# A nanobody against a DUF4142 protein from Mucilaginibacter

How does a binder grip a surface where oily side chains sit among lysines? Hydrophobic groups favor burial, but charged amines are costly to take out of water, and backbone groups need partners once covered. That is the problem posed by our site, a largely helical patch on a DUF4142 domain-containing protein from Mucilaginibacter.

The target sequence: MNKANLIITLLLTIVVAANARSWQQKFERSAFYKAMASGKVDDVDEQLTLAGNTPGHEAYEGVLLMRKAGLVGRPKDKLKYFKAGRLKFQTAFAADSNNTEYRFLRLAIQEKAPKIVKYHSNINDDKQFIIAHYKTLPPVVQQAVTEYSKTSKVLHPADL

Our starting nanobody: QVQLQESGGGLVQAGGSLRLSCAASGNIDSSNAMGWYRQAPGKERELVAGILSFGSPNYADSVKGRFTISRDNAKNTVYLQMNSLKPEDTAVYYCAVIKLNFGSPDFDVDYWGQGTQVTVSS

Structure prediction before any mutation:
């Protein structure tokens, strides 16, 4: 194999890899839900960057920060991320409070948050809203809700 | 290792007041939640009050308005001011370091104190 063919092959693989990465630079709901389920802080951090670079994704940023509180080890860092995420989510939620996806995101965080942080007051209302509007959700969100319902103590598959 | 040392328990007449203190030693992150549990004879241990490092107190319904939790983060010390004491407040009171578990709403305790007796006579 001559050096010119090797260099051309290496350059083509670099171009393909760069184009693949550019297609992954945008925020996408499917990747967001995969990161939320992964239990890996690096996946959450990648989605935080993507959501932060795209206007209109502040609710997802807030939820990603609150999810990150469960993935970091130090109590100070847990409290920092949770407080920042809660504030960012609340601001976005207030602007679009009848968004069924946002109510699902709030329920999922509130169900898993420790009681001492006092973030549990909306579970029943959000549950009712999700059940009433489930069939109007985009398929990717319906799938996320259904997958969540398999282990939730408050939102069950029979409710959907 | 973390050790929790309670003080301030004792015997008091109904309507009286006591102030419990609990100092934590060892490698505690001052950002952990701290709190007080109690266990009366024949009963399960129950949360009385809990507090985050930035002051956000939680109280059992049975003590709201009568008990006040506070903490001194520099000393890793939590206090429980108990006013208007009733005979049903009689219990062993345990200091606790409460884990911040974002996977479960339940209170998880990392470390328990040895307990201090509070007896409220009628």
């Amino acid at each position: 194999m001559n050096k010119a063919n090797l260099i051309i092959t290496l350059l083509l693989t670099i171009v393909v890899a760069a184009n693949a990465r550019s297609w992954q630079q945008k925020f996408e709901r499917s990747a967001f839900y995969k990161a939320m389920a992964s239990g890996k802080v690096d996946d959450v951090d990648e989605q935080l960057t993507l959501a932060g670079n795209t206007p209109g994704h502040e609710a997802y940023e807030g939820v990603l920060l609150m999810r990150k509180a469960g993935l970091v080890g130090r109590p100070k860092d847990k409290l920092k991320y949770f407080k920042a995420g809660r504030l960012k989510f609340q601001t976005a939620f207030a602007a679009d409070s009848n968004n069924t996806e946002y109510r699902f995101l709030r329920l999922a965080i509130q169900e898993k948050a420790p009681k001492i942080v006092k973030y549990h007051s909306n579970i029943n209302d959000d549950k009712q809203f999700i059940i009433a509007h489930y069939k109007t959700l985009p398929p990717v969100v319906q799938q996320a809700v259904t997958e969540y319902s398999k282990t939730s103590k408050v939102l069950h598959p029979a409710d959907l | 290792q973390v050790q929790l040392q309670e003080s301030g328990g004792g015997l008091v007449q109904a309507g009286g007041s006591l102030r419990l203190s609990c100092a934590a030693s060892g490698n505690i992150d001052s950002s952990n939640a701290m709190g007080w549990y109690r266990q009366a004879p024949g009963k399960e241990r129950e949360l009385v009050a809990g507090i985050l490092s930035f002051g956000s107190p939680n109280y059992a319904d049975s003590v709201k308005g009568r008990f006040t939790i506070s903490r001194d983060n520099a000393k890793n010390t939590v206090y429980l001011q108990m006013n208007s004491l009733k005979p049903e407040d009689t219990a062993v009171y345990y200091c606790a370091v409460i884990k911040l578990n974002f996977g479960s709403p339940d209170f998880d305790v990392d470390y328990w104190g040895q307990g201090t007796q509070v007896t409220v006579s009628s």

Structures and outcomes alike are computed, with each effect drawn from a comparison of predicted interfaces rather than a measurement. Numbering runs sequentially along each chain, without an antibody scheme. Changes are always in the binder, and the residues they touch belong to the target. Each mutant is compared with the template, our best design so far.

## Around the target's I116

We begin with A33->P/L52->V. In CDR1, A33 grazes the target's I116, while L52 in CDR2 rests on I116 and V117. The predicted effect on binding is favorable, and this becomes the template.

P33 now packs on I116, and V52 on L79. The binder's F54 gains F82 and V117, and its S56 hydrogen-bonds to K118. The smaller valine may let CDR2 settle closer, though the two changes share the credit.

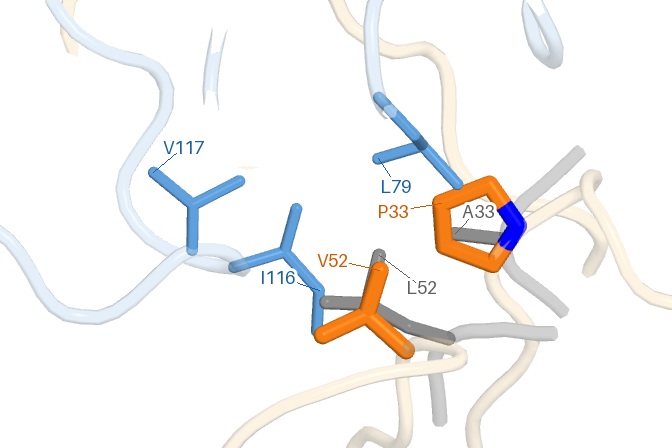
L52->V and A33->P near the target's L79, I116 and V117, with old side chains gray, new ones orange and target residues blue. These views use one predicted model apiece and draw its polar contacts as dashes; a bond that most other predictions lack is treated as absent in the text.

Next is N58->K. The asparagine hydrogen-bonds to the backbone of I116 and packs against I116 and K118. Against the template, modelled binding is worse. The lysine only brushes K115, I116, K118 and H120, and the binder's F54 leaves F82. Losing a hydrogen bond while bringing positive charge toward lysines is the likely cost.

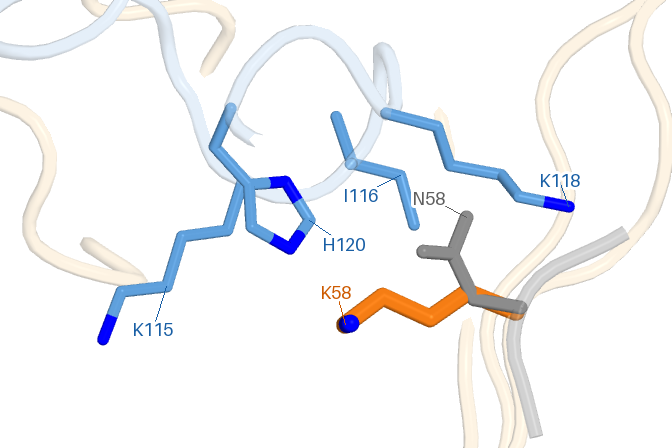
N58->K beside the target's K115, I116, K118 and H120.

N58->D/I98->V puts the opposite charge there and shortens a CDR3 residue that hardly reaches I116. Predicted affinity falls sharply. V98 packs on I116, but D58 keeps only K118, and the binder's F54 again leaves F82. Aspartate cannot donate a hydrogen bond as the amide does, which may matter more than charge, although position 98 could contribute.

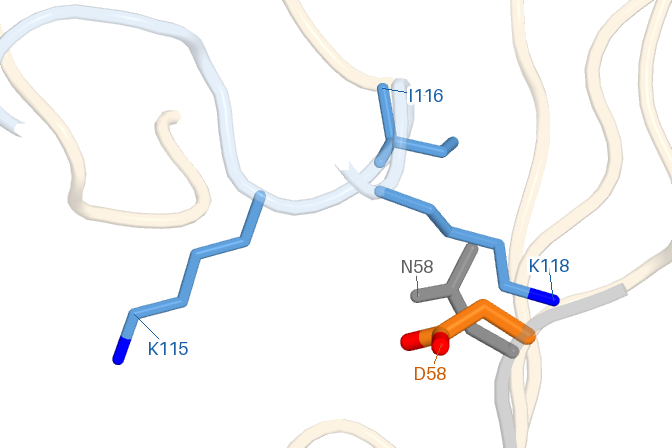
N58->D with the target's K115, I116 and K118.

## The helix from P75 to K83

In S31->G/D106->H, the serine starts against the target's P75 and K76, and the aspartate has no steady partner. The computed effect is neutral, so the template stays. Both new residues make only glancing contacts, but the binder's D29 gains a salt bridge to R74, packing on P75 and a hydrogen bond to the K76 backbone. Gains and losses may cancel.

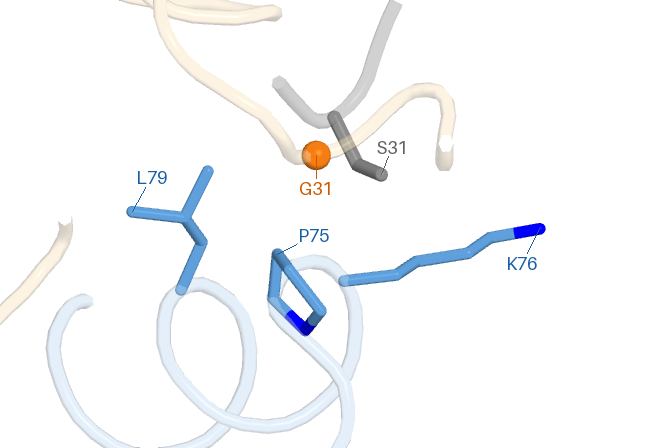
S31->G near the target's P75, K76 and L79.

F54->L replaces a ring lying across L79, F82, K83 and V117. Its predicted binding is judged about equivalent, and we keep the template. Leucine holds all but K83, suggesting that this patch does not require an aromatic partner.

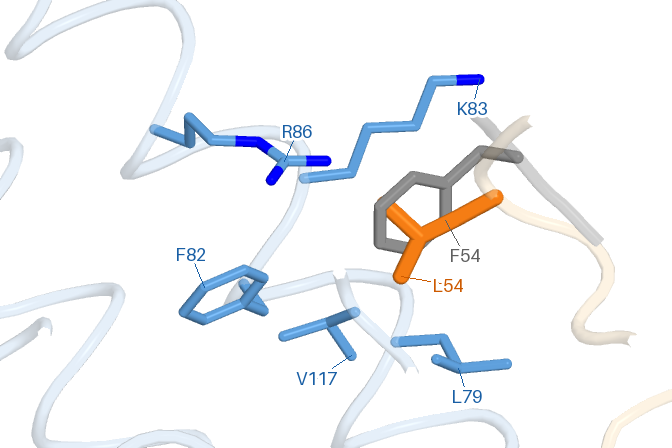
F54->L among the target's L79, F82, K83, R86 and V117.

Now consider S31->W/V52->R/L100->M/F102->Q. S31 touches P75 and K76, and V52 touches L79. In CDR3, L100 lies on P75, K78 and L79, while F102 nestles among A69, G70, K78, F82 and P114. Expected affinity drops steeply, and no reliable pose emerges. Putting charged and polar groups into oily positions is a plausible cause, but we cannot single out one change.

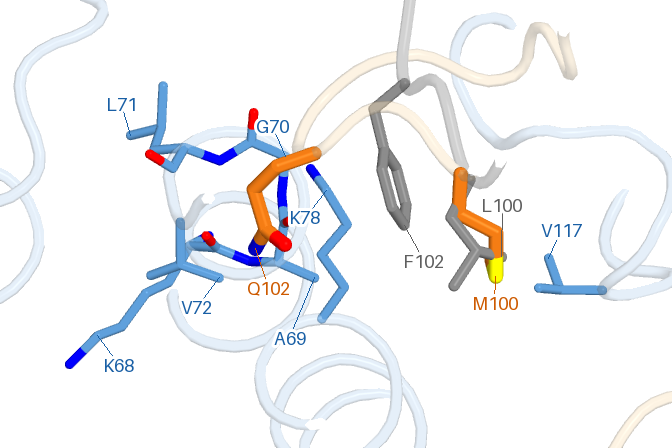
F102->Q and L100->M, overlaid on the earlier design's pose, near the target's A69, G70, K78 and V117.

With F54->I, we return to the ring on L79, F82, K83 and V117. The modelled effect is favorable, and we have a new template. Isoleucine keeps L79, K83 and V117 but gives up F82, so the contacts alone do not explain the gain. Since leucine is neutral, branching close to the backbone may suit this spot.

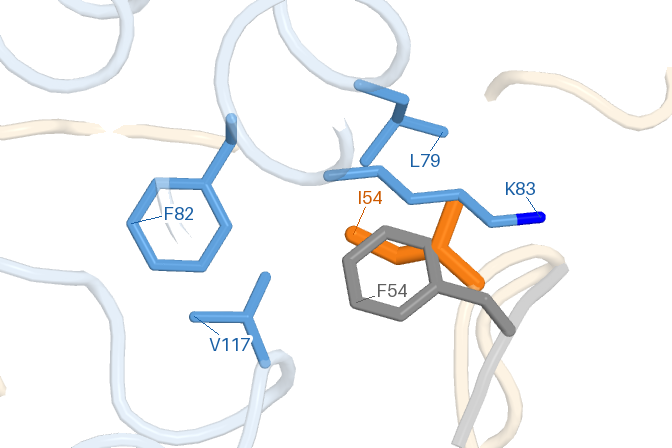
F54->I with the target's L79, F82, K83 and V117.

## CDR2 and CDR3 beside the lysines

G50->V adds a side chain where glycine just skims I116. This mutant is predicted to bind far worse. Valine does pack on I116, but the binder's I54 loses K83 and its S56 loses the hydrogen bond to K118. The added bulk probably props CDR2 away from the surface.

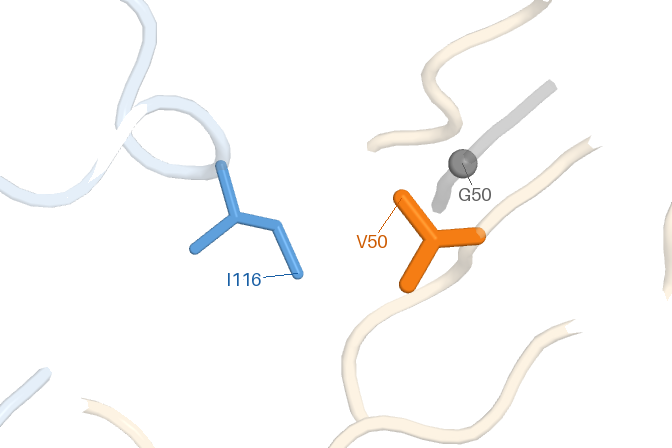
G50->V next to the target's I116.

Then comes N58->W/K99->W/P105->N/F107->L. N58 bonds to the I116 backbone and leans on K118, and K99 grazes P114. P105 pairs backbones with K115, while F107 covers K115 and I116. Computed affinity stays about where it is, as does the template.

W58 spreads over K115, I116 and K118, W99 reaches G73 and K78, and L107 adds P114. The binder's L100 shifts from P75 toward P114 and I116. The hydrogen bonds from positions 58 and 105 disappear, so new packing may merely pay for them.

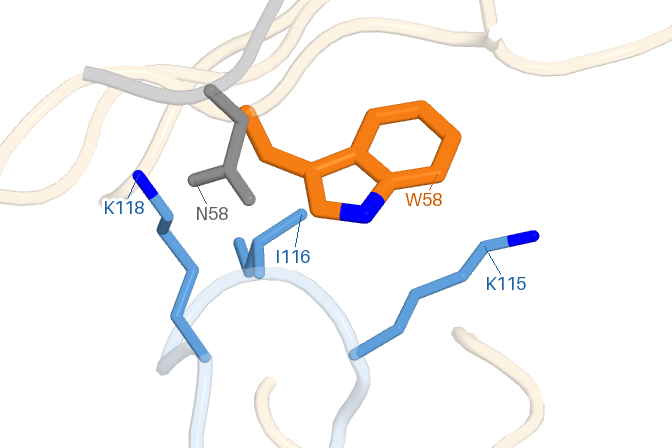
N58->W against the target's K115, I116 and K118.

I54->M/K99->V/L100->F/F102->G alters the residues on L79, K83 and V117, at the edge of P114, against P75 to L79, and in the pocket by A69 and F82, respectively. The predicted effect is strongly detrimental, with no trustworthy pose. Glycine would leave the phenylalanine's pocket empty, a likely cost, though the other changes may add to it.

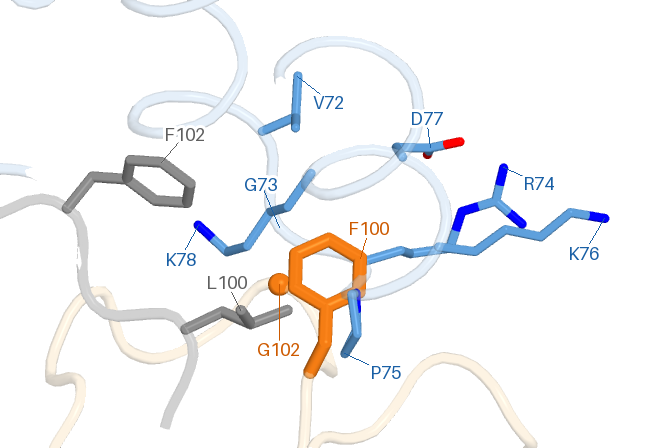
L100->F and F102->G, placed on the earlier design's pose, along the target's V72 to K78.

## CDR1 and CDR3 across the site

Take S31->Y/N32->F/G55->V/F107->N. S31 sits on P75 and K76, N32 scarcely meets P75, G55 has no steady contact, and F107 lies on K115 and I116. Modelled binding is judged better, and this becomes the template.

Y31 extends to L79, F32 packs on P75, and V55 meets V117 and K118. N107 keeps the old packing and adds hydrogen bonds to the backbones of K115 and I116. The binder's S56 and S104 gain backbone bonds with K118 and K112, while its P33 leaves I116. Covering oily surface while satisfying backbone groups probably helps, but the credit belongs to the set.

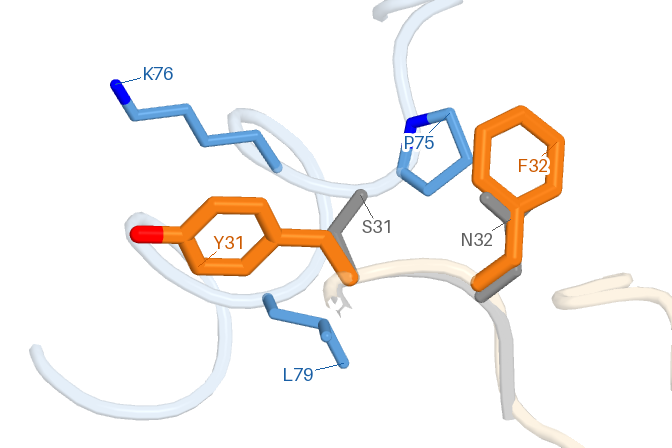
S31->Y and N32->F at the target's P75, K76 and L79.

Y31->D/N101->Y/F102->L/N107->E changes the tyrosine on P75, K76 and L79, an asparagine grazing K112 and P114, the pocket phenylalanine, and the amide bonded to K115 and I116. Predicted affinity falls a long way.

D31 retains only K76, L102 loses K78 and A113, and Y101 remains peripheral. E107 still bonds to the target backbone, but the binder's P105 no longer does. Acids might seem natural partners for lysines, yet here they apparently cannot offset the lost packing.

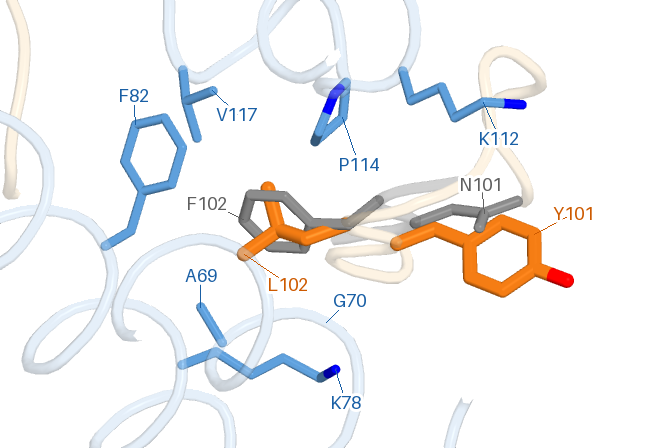
F102->L and N101->Y near the target's A69, G70, K78, F82, K112 and P114.

Y31->S/F32->N/I54->F/P105->R restores starting residues at the contacts with P75 and L79, and replaces the proline paired with K115. The computed effect is severely detrimental, and the pose becomes uncertain. The reversions probably surrender earlier gains, and arginine may be repelled by nearby lysines, but we cannot separate these effects.

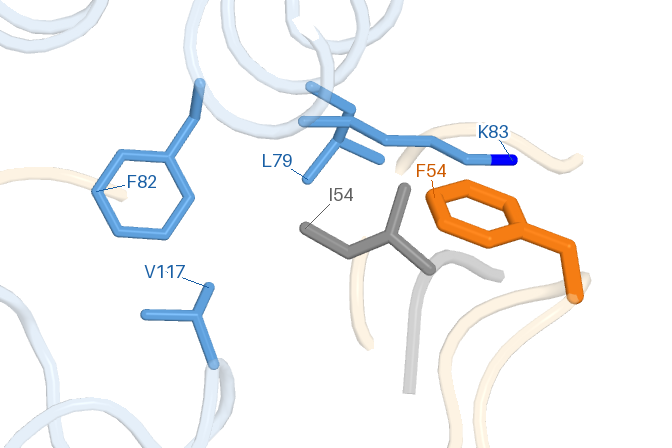
I54->F, superimposed on the earlier design's pose, with the target's L79, F82, K83 and V117.

## Binder L100 and the CDR2 turn

In S56->G/L100->F, the serine starts out hydrogen-bonded to K118, and the leucine lies on P75, K78 and L79. Expected binding is far worse than the template's.

G56 has no steady contact. F100 bonds to K78 through backbone and keeps L79, but trades P75 for P114 and V117. The binder's I54 loses V117, and its N58 and S104 lose hydrogen bonds. The ring may crowd its neighbors while glycine loosens the turn.

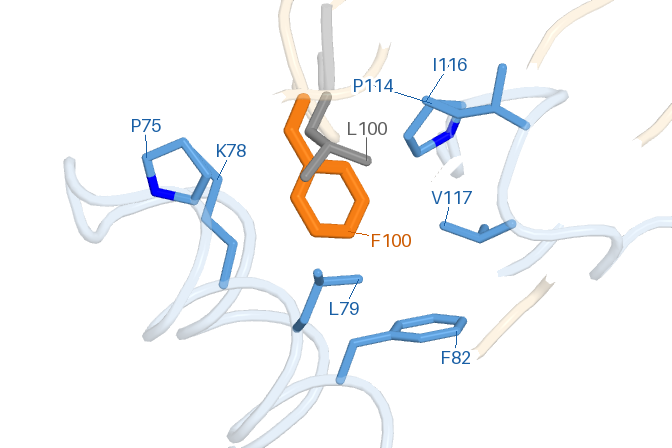
L100->F among the target's P75, K78, L79, P114 and V117.

S56->E/L100->Q changes the same partners of K118 and of P75, K78 and L79. Predicted affinity plunges, leaving no dependable pose. Glutamine is presumably a poor match for this oily surface, and glutamate may not fit where serine does.

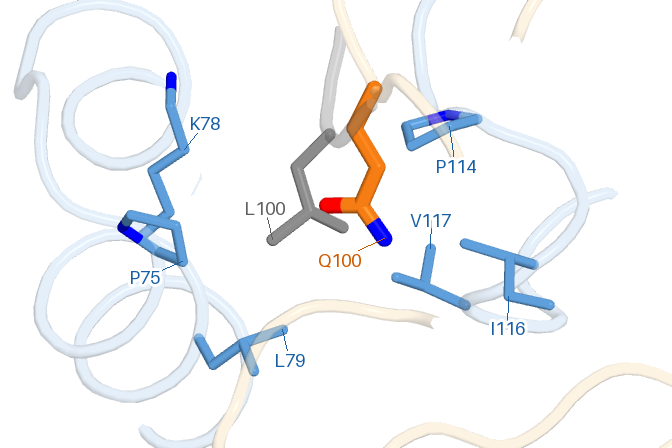
L100->Q, laid over the earlier design's pose, near the target's P75, K78, L79 and I116.

P57->F replaces a proline whose backbone hydrogen-bonds to K118. The modelled effect is strongly unfavorable. Phenylalanine reaches I116, but that bond goes, the binder's V52 loses I116, and its I54 loses L79 and V117. Proline likely holds the loop in a shape that serves its neighbors.

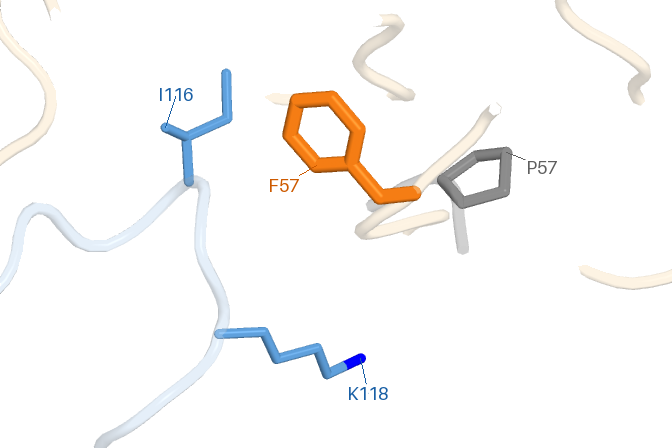
P57->F beside the target's I116 and K118.

V55->S/L100->M changes the valine on V117 and K118 and the leucine on P75, K78 and L79. Its binding is predicted to be worse. Methionine keeps leucine's partners, but S55 loses V117. The binder's S56 also loses its backbone bond to K118, and its N107 packs less well. That points tentatively toward position 55, without clearing methionine.

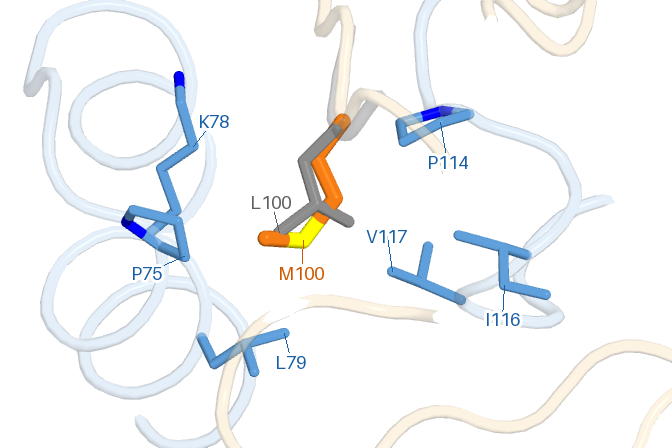
L100->M with the target's P75, K78, L79, P114, I116 and V117.

## What this target wants

The best design carries S31->Y/N32->F/A33->P/L52->V/F54->I/G55->V/F107->N. It is predicted to bind far better than the start, with a confidently modelled interface.

Its sequence: QVQLQESGGGLVQAGGSLRLSCAASGNIDSYFPMGWYRQAPGKERELVAGIVSIVSPNYADSVKGRFTISRDNAKNTVYLQMNSLKPEDTAVYYCAVIKLNFGSPDNDVDYWGQGTQVTVSS

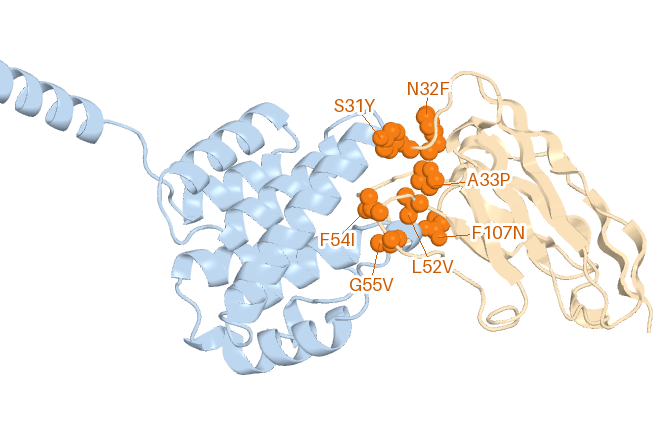
The final complex, with the target pale blue, the binder pale orange and side chains that differ from the start as orange spheres.

Along the target's P75 to K83 helix and neighboring V117, the predictions favor hydrophobic cover: aromatics at binder positions 31 and 32, and compact branched side chains at 52, 54 and 55. They favor keeping the binder's L100 and F102, although neither is changed alone.

From the target's K112 to K118, they favor hydrogen bonds, largely to backbone. The binder supplies these through small polar S56, the amides of N58 and N107, and the backbones of P57, S104 and P105.

They argue against bulk at binder position 50, an aromatic in place of P57, and charge at 58. More tentatively, they discourage polar replacements at 100 and 102, and acids added simply because lysines are near. On this surface, an extra contact tends to be favored only when the surrounding packing and hydrogen bonds largely survive.